# Fitting a nanobody to an HxlR-type protein

How do you grip a surface where greasy side chains sit among charges of both signs? Covering the hydrophobic parts is usually favorable, but any charged group that loses its water needs a new partner. That is the problem posed by our target, an HTH hxlR-type domain-containing protein from Eubacteriales.

Here is the target: MISFNNKKYVCLLDFAMDFIRGKWKALILCNLYNEPKRFLELQRMVEGISQKILNQNLKELETDGLVYKVLYAEIPPKIEYYLTDKGKEMTKLIKEFEAWSVKYYPELNGSCEYSSSKDSN

And here is the starting nanobody: EVQLVESGGGVVQPGGSLRLSCAASGFTLDDYNMSWVRQAPGKGPEWVSSIFVEDDILLYADSVKGRFTISRDNSKNTLYLQMNSLRPEDTALYYCAKEDDDYGPYTYSSQGTLVTVSS

In silico complex, binder last:
Amino acid sequence: MISFNNKKYVCLLDFAMDFIRGKWKALILCNLYNEPKRFLELQRMVEGISQKILNQNLKELETDGLVYKVLYAEIPPKIEYYLTDKGKEMTKLIKEFEAWSVKYYPELNGSCEYSSSKDSN
Amino acid sequence: EVQLVESGGGVVQPGGSLRLSCAASGFTLDDYNMSWVRQAPGKGPEWVSSIFVEDDILLYADSVKGRFTISRDNSKNTLYLQMNSLRPEDTALYYCAKEDDDYGPYTYSSQGTLVTVSS
Repeated sequence: MISFNNKKYVCLLDFAMDFIRGKWKALILCNLYNEPKRFLELQRMVEGISQKILNQNLKELETDGLVYKVLYAEIPPKIEYYLTDKGKEMTKLIKEFEAWSVKYYPELNGSCEYSSSKDSN
Repeated sequence: EVQLVESGGGVVQPGGSLRLSCAASGFTLDDYNMSWVRQAPGKGPEWVSSIFVEDDILLYADSVKGRFTISRDNSKNTLYLQMNSLRPEDTALYYCAKEDDDYGPYTYSSQGTLVTVSS
């Protein structure tokens, strides 16, 4: 048993999986992997998510230290959402789930939105 | 047809207060980022305040922080700017703007409402 922030987990895998629980968090993280996005941009890219649910998920991802937002002083200003270093590392692990899907279900086509080229090789 | 109609401007002494209103039609105000932008005579536009789709995000320019409050009333589809402790440098034509990532919504508000702060 592991205790963290008044929650109990069976093991570290259980703890790690809680960071991306639900339908939407992994999809949001994948859509932020190669470039930051604005809120409405994310809503469009994560098909089917409501504004209310997106807002709730982004707040939870920020609280958990996977996502942060940046205010740009333009006229009008814009806010973009970014992955933290922890968020980027989590998303790399999530991409392995996508790779598993490609291997075992090659008849399905549809990757999350990120570049086909690697960031570092 | 998207329309934004501002009102509430006027002449006020330094230290005074005004509340600007921006009545929106043709869209649901709560579904979009909304901003107040002002333009003083002979100057470029200056961002004043924004309220974002994320209901907990209210932003203010440093020059107005603590004095101005942005809000909206969804039942009236209206955006507000409460301006307190007004200063002569707040004198400007004030516009509301509908903001979207792909658009410059403040360009749809061509009329604005004039605020003049003078003794």

Every structure here comes from a model, and every effect on binding is predicted from those structures rather than measured. Numbering is sequential along each chain, with no antibody scheme, and mutations are always in the binder.

At the start, binder W47 and Y106 rest against a target loop containing P76. Binder F52, V53, E54, I57 and L59 cover a patch that includes target F39, L71, I79 and Y81, while binder E99 forms a salt bridge with target R38. This is our first working design. Each mutant is made from the working design and replaces it only by doing better.

## The hydrophobic patch and its charged border

We begin with V53T, L59M and E99M, and predicted affinity falls. The valine touched target F39 and Q51, the leucine lay on target L71, and the glutamate paired with target R38. The mutant cannot be placed reliably on the target. Losing the charge pair may matter, but we cannot separate the three mutations.

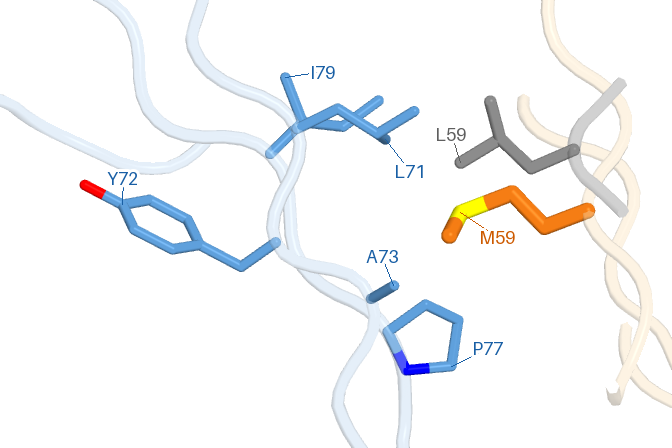
L59M, with the old side chain in gray, the new one in orange, and target L71, P77 and I79 among the residues in blue. The close-ups each come from a single predicted structure, whose polar contacts are dashed; only those that persist from model to model count as bonds in the text.

Next comes D101S, and predicted affinity rises. Neither aspartate nor serine keeps a lasting contact with the target, so contacts at this position do not explain the gain. S101 enters the working design.

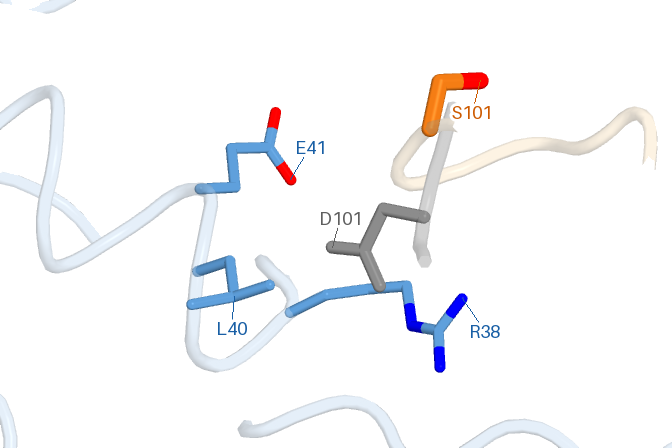
D101S, shown with target R38, L40 and E41.

Combine E54Y, D55Q and I57M, and the modelled interface deteriorates. Binder E54 lay against target F39 and hydrogen-bonded to Y81, binder I57 covered target K69 and I79, and binder D55 only grazed target N55. With no dependable model of the mutant complex, we cannot say which mutation costs most.

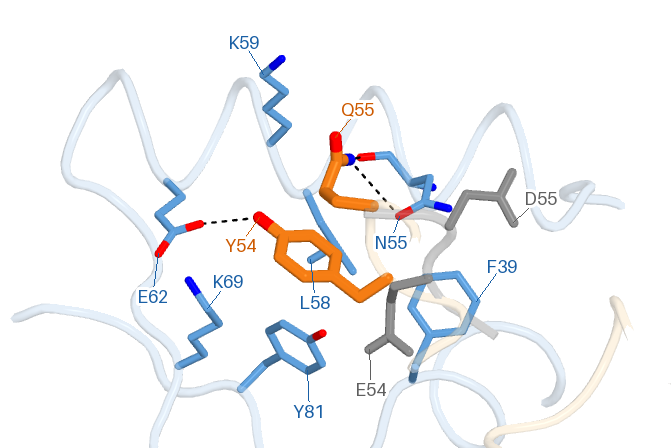
E54Y and D55Q, with target F39, N55, K59 and Y81.

What about E99D? Predicted affinity is essentially unchanged. The shorter acid still bridges to target R38, and binder S101 now touches that arginine too. Meanwhile, binder D102 loses a backbone hydrogen bond to it, and binder S35 and W47 come away from target P76. Either acid appears to serve, and we keep E99.

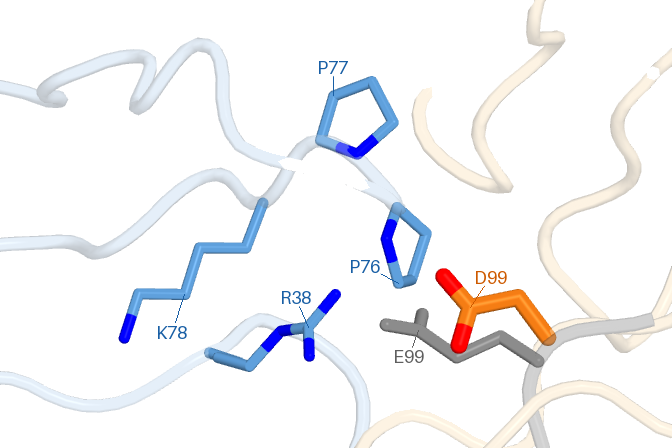
E99D, with target R38, P76, P77 and K78.

## Around target I79 and R38

With F52R, D102S and Y103R, predicted affinity is far lower. In the working design, the phenylalanine sits on target I79, the aspartate forms a salt bridge with target R44, and the tyrosine hydrogen-bonds to target E41. The mutant finds no convincing binding position. Making the binder more positive near target arginines is one plausible cause, and removing two aromatic rings is another.

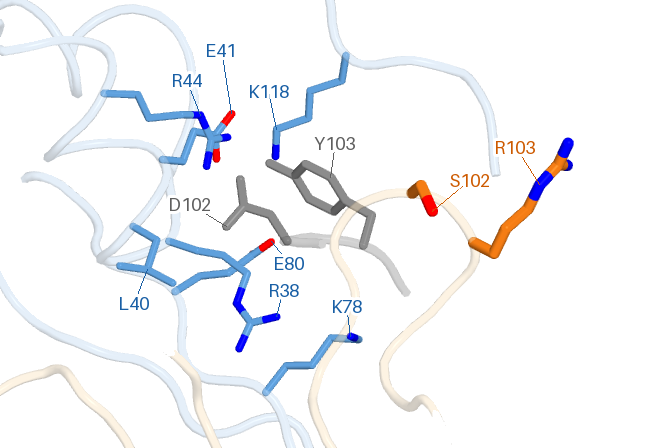
D102S and Y103R laid onto the earlier design's pose, with target R38, E41, R44 and K118.

D31L, F52D and D55S together are expected to hurt badly. Binder D31 and D55 only brushed the target, whereas F52 gave target I79 a hydrophobic partner. An aspartate is poorly suited to that job, although the mutant's placement is too uncertain to confirm this reading.

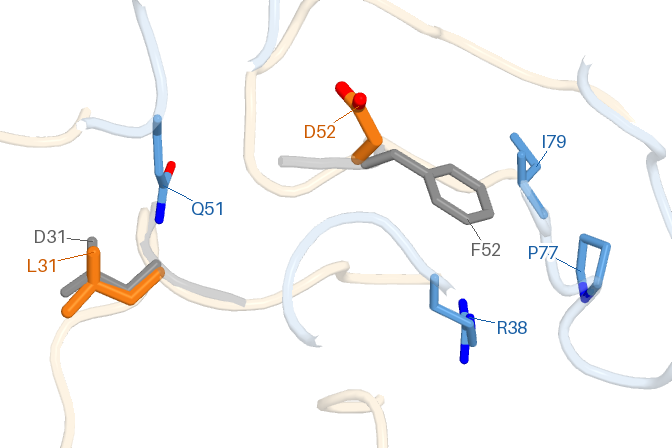
F52D and D31L overlaid on the earlier pose, with target R38, Q51, P77 and I79.

For D55N, E99I and Y108R, predicted affinity falls steeply. Binder D55 and Y108 had only glancing contacts, with target N55 and P76 respectively. The clearest chemical loss is the acid facing target R38, since isoleucine cannot form a salt bridge. That remains an inference, with three mutations and no trustworthy complex.

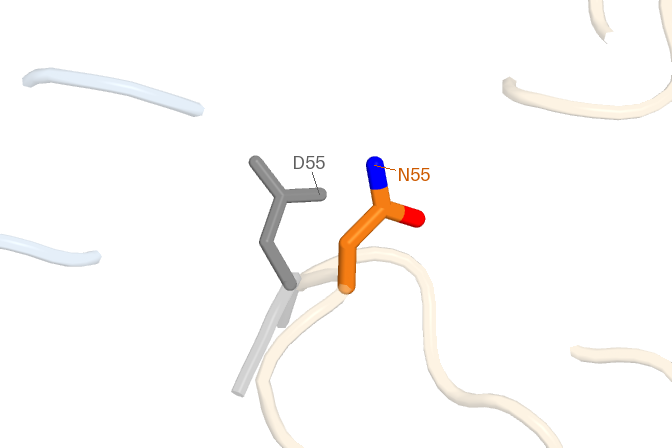
D55N overlaid on the earlier pose, with no target residue near enough to draw.

Now take F52I alone: the modelled interface deteriorates sharply. Phenylalanine lay against target I79, and with isoleucine the binder no longer settles into a clear position. Both side chains are hydrophobic, so greasiness seems insufficient. The site probably favors the reach and flat face of a ring.

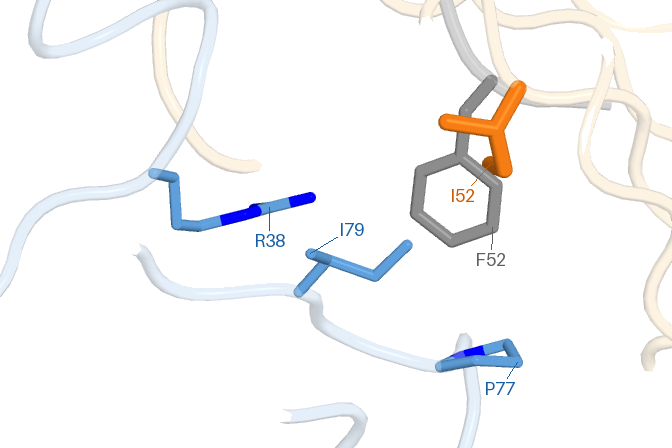
F52I, with target R38, P77 and I79.

At the same position, F52Y gives a higher predicted affinity. The ring stays on target I79, and the added hydroxyl hydrogen-bonds to the backbone of target P77. Proline has no backbone NH, so the partner is its carbonyl oxygen. The gain likely comes from adding a polar anchor while preserving the packing, and we carry Y52 forward.

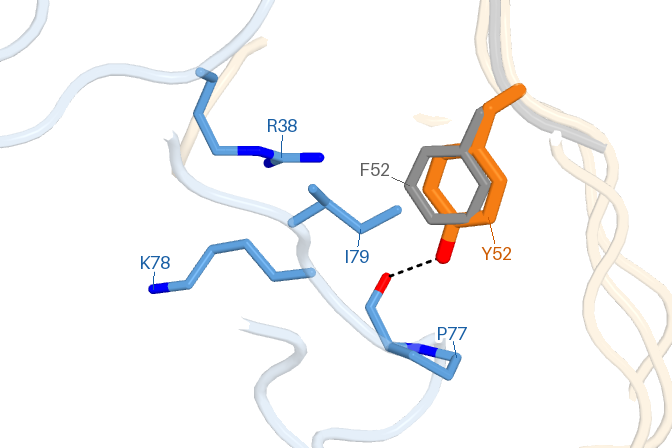
F52Y, with target P77, K78, I79 and R38.

## The proline loop and the charged side chains nearby

Predicted affinity falls with Y103N. In the current working design, this tyrosine lies against target R38, K78 and K118 and hydrogen-bonds to E80. Asparagine just skims target R38 and K78. Arginine and lysine have long carbon stems that a ring can rest on, and the small amide probably cannot span them.

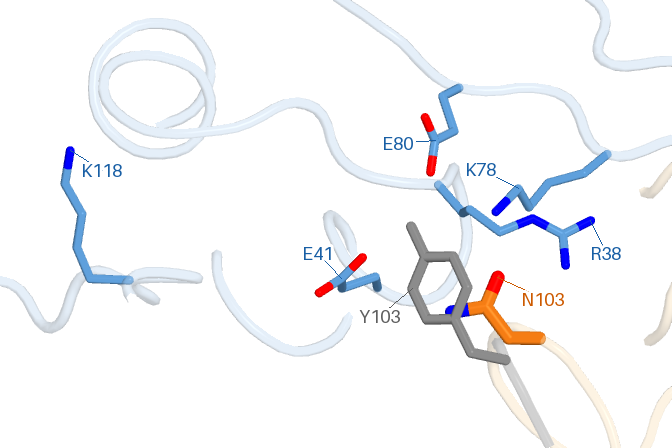
Y103N, with target R38, K78, E80 and K118.

The mutation S50V is expected to hurt. Serine and valine both make only marginal contact with target P76 and P77. Elsewhere, binder L59 gains contact with target P77 while binder S35 loses target P76. That small exchange offers no clear explanation.

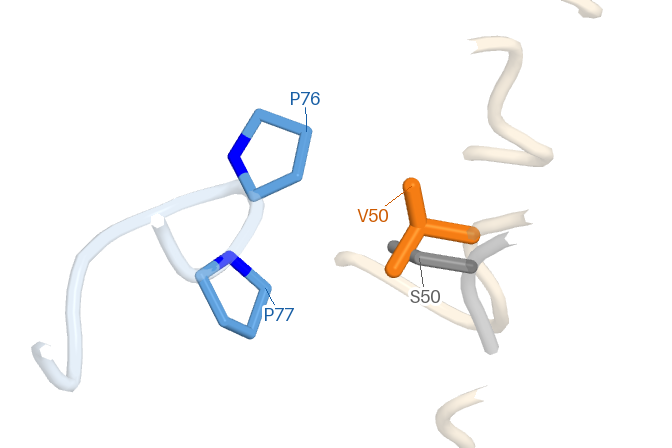
S50V, with target P76 and P77.

When N33G, Y52Q and Y108W come together, predicted affinity is much lower. Binder N33 and Y108 hardly reached the target, but Y52 supplied both the packing on target I79 and the bond to P77. No reliable complex emerges. Losing that ring fits what we saw with F52I, though the other mutations may contribute.

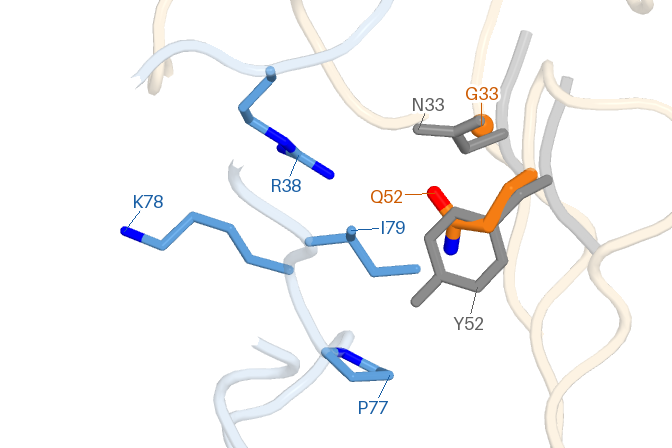
Y52Q and N33G, with target R38, P77, K78 and I79.

With Y103T, the modelled interface deteriorates. Threonine holds none of the tyrosine's contacts with target R38, K78, E80 and K118. Binder D102 also loses its backbone hydrogen bond to target R38, although binder D31 gains one to target Q51. Both smaller replacements suggest that position 103 benefits from a large ring.

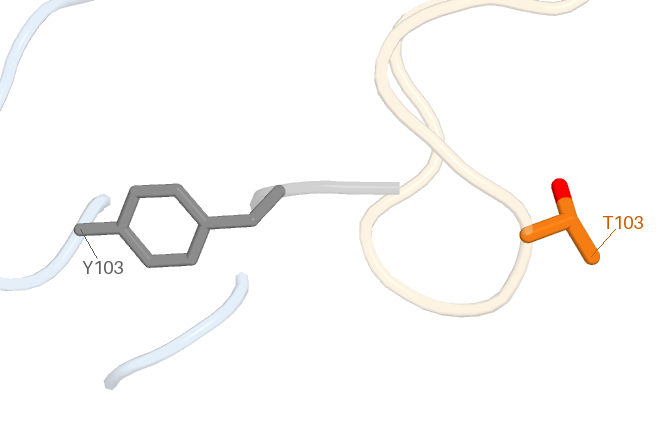
Y103T, with the old binder laid onto the new pose and no target residue within drawing distance.

Next door, we try D102E, and predicted affinity is lower. Both acids make the salt bridge to target R44 and the backbone hydrogen bond to R38. Glutamate even adds a hydrogen bond to the backbone of target E41, and binder D55 gains one to target N55. These contacts do not account for the result, a reminder that extra bonds need not mean a better design.

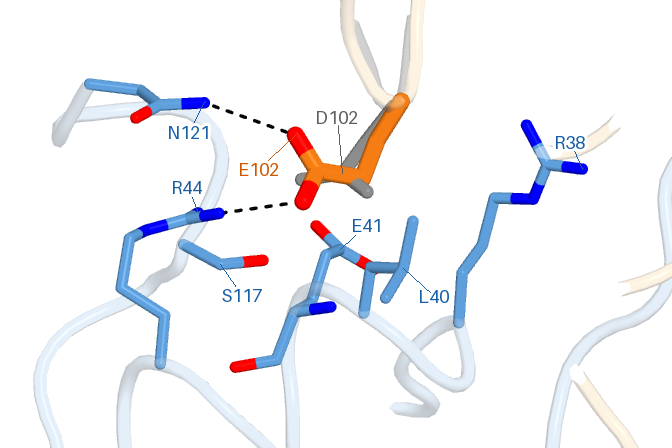
D102E, with target R38, L40, E41 and R44.

## The helices and the adjoining strand

The combination D30E, E54D and Y106L is expected to help. Binder position 30 still only grazes target Q51, and leucine takes over the tyrosine's contact with target P76. The shorter acid at 54 keeps its contact with target F39 and its hydrogen bond to Y81, and now also presses against that tyrosine.

Its neighbor, binder D55, gains a backbone hydrogen bond to target N55, plus packing and a salt bridge with target K59. Binder D56 gives up its own bridge to that lysine, and binder S35 leaves target P76. Shortening residue 54 may let this binder loop seat more closely, but no mutation is tested alone. All three join the working design.

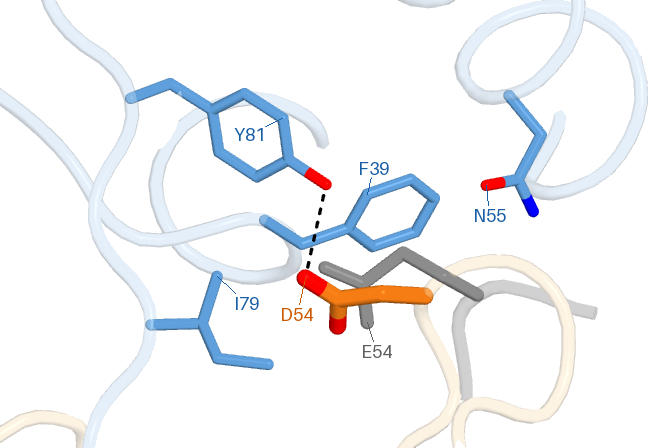
E54D, with target F39, N55, I79 and Y81.

On this new background we return to D102E, and predicted affinity falls sharply. The binder shifts position. Glutamate leans on target R38, but the backbone hydrogen bond to it and the salt bridge with target R44 are gone, as is the packing of binder D55 against target K59. Aspartate is favored in both backgrounds, perhaps because its shorter reach fits the local geometry.

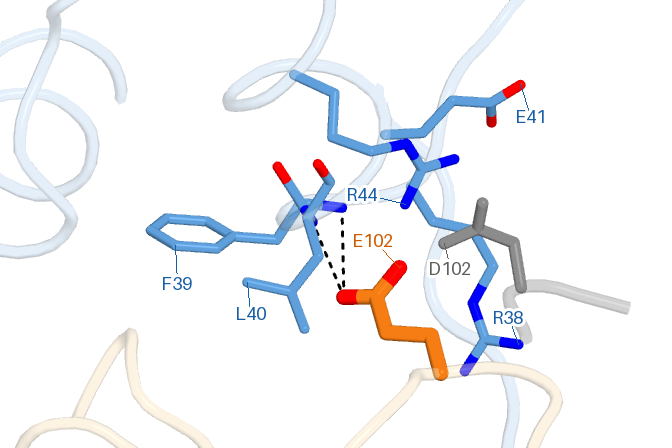
D102E, with target R38, F39, E41 and R44.

D31L by itself makes predicted affinity far lower. Aspartate and leucine both sit at the very edge of target L40 and Q51, so the contacts leave this large effect unexplained. A residue that looks peripheral is not necessarily free to change.

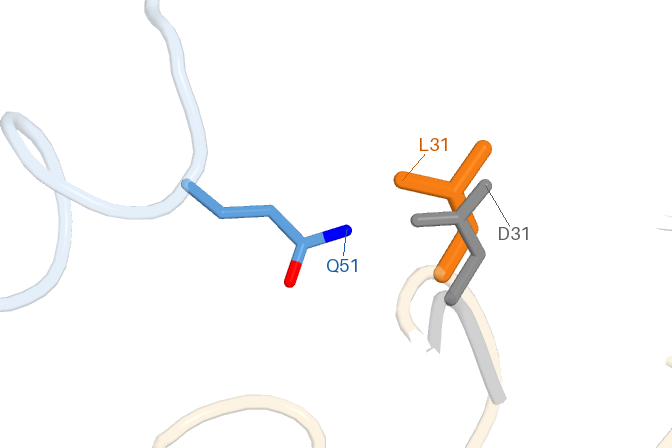
D31L, with target Q51.

With D54E, D55G and Y103D, the modelled interface deteriorates greatly. Glutamate at 54 keeps the hydrogen bond to target Y81 and picks up target N55. Glycine at 55 loses its hold on target N55 and K59, although binder D56 recovers a bridge to that lysine. Aspartate at 103 trades the tyrosine's contacts with target R38 and E80 for a salt bridge with K118. The new charge pairs apparently fail to repay the losses.

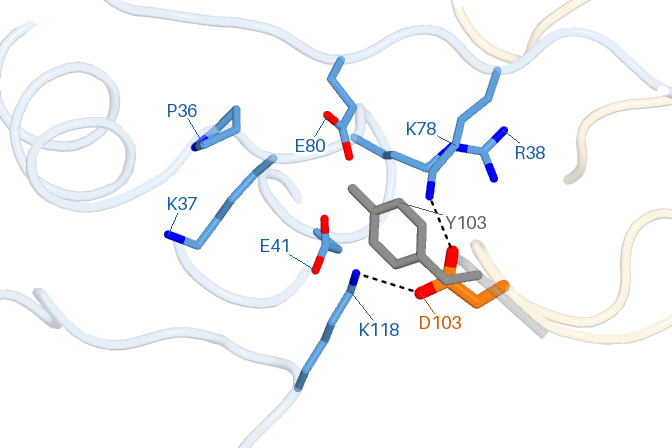
Y103D, with target R38, K78, E80 and K118.

Y32R, Y52D and D54S are expected to hurt severely. Binder Y32 only brushed target L40, but Y52 engaged target P77 and I79, and D54 engaged target F39 and Y81. The mutant has no well-defined placement, plausibly because two well-connected side chains change at once.

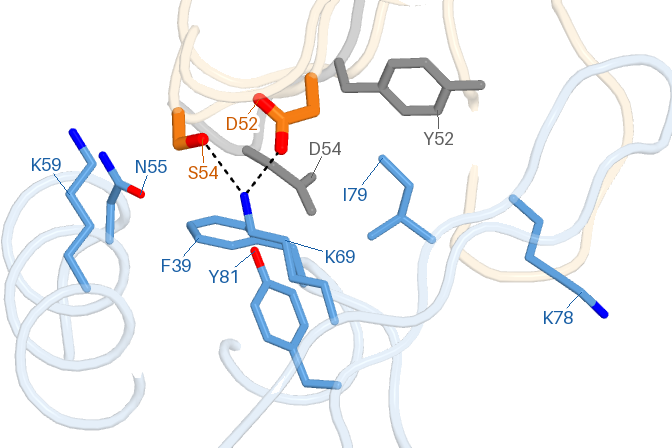
Y52D and D54S, with target F39, N55, I79 and Y81.

## What this target wants

The best design overall carries D30E, F52Y, E54D, D101S and Y106L. Its predicted affinity is far higher than that of the starting nanobody, and its interface is modelled with moderate confidence.

Here is its sequence: EVQLVESGGGVVQPGGSLRLSCAASGFTLEDYNMSWVRQAPGKGPEWVSSIYVDDDILLYADSVKGRFTISRDNSKNTLYLQMNSLRPEDTALYYCAKEDSDYGPLTYSSQGTLVTVSS

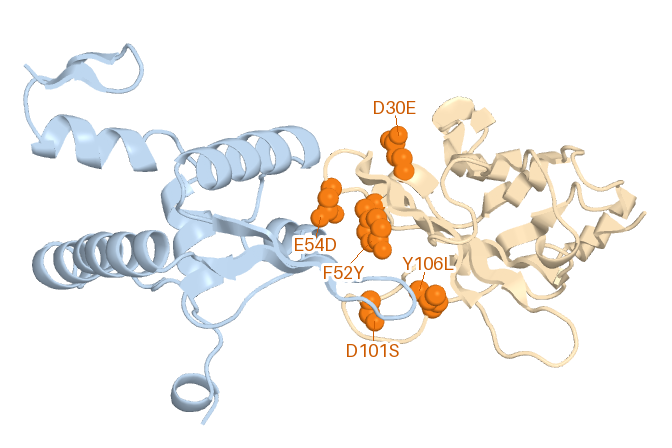
The whole final complex, with the target in pale blue, the binder in pale orange and the side chains that differ from the start as orange spheres.

The predictions favor an aromatic ring at binder position 52, preferably tyrosine, which covers target I79 and bonds to the backbone of P77. They favor another tyrosine at 103, against target R38 and E80. Binder W47, V53, I57, L59 and L106 supply the surrounding hydrophobic contacts, though none is tested by a single mutation.

They also favor well-placed acids. Binder D54 hydrogen-bonds to target Y81, while binder D55, E99 and D102 pair with target K59, R38 and R44, respectively. Either acid serves at 99, but 102 does better with aspartate. At the margins, serine at 50 and 101 and aspartate at 31 are preferred over the alternatives tried, for reasons the contacts do not reveal.

The predictions argue against giving up the ring at 52 or 103, lengthening the acid at 102, and placing leucine at 31 or valine at 50. Removing the paired acids also looks unfavorable, although that evidence comes only from combined mutations. In these models, the target does best with two well-seated tyrosines, hydrophobic packing around them, and acids that meet its positive charges at the appropriate distance.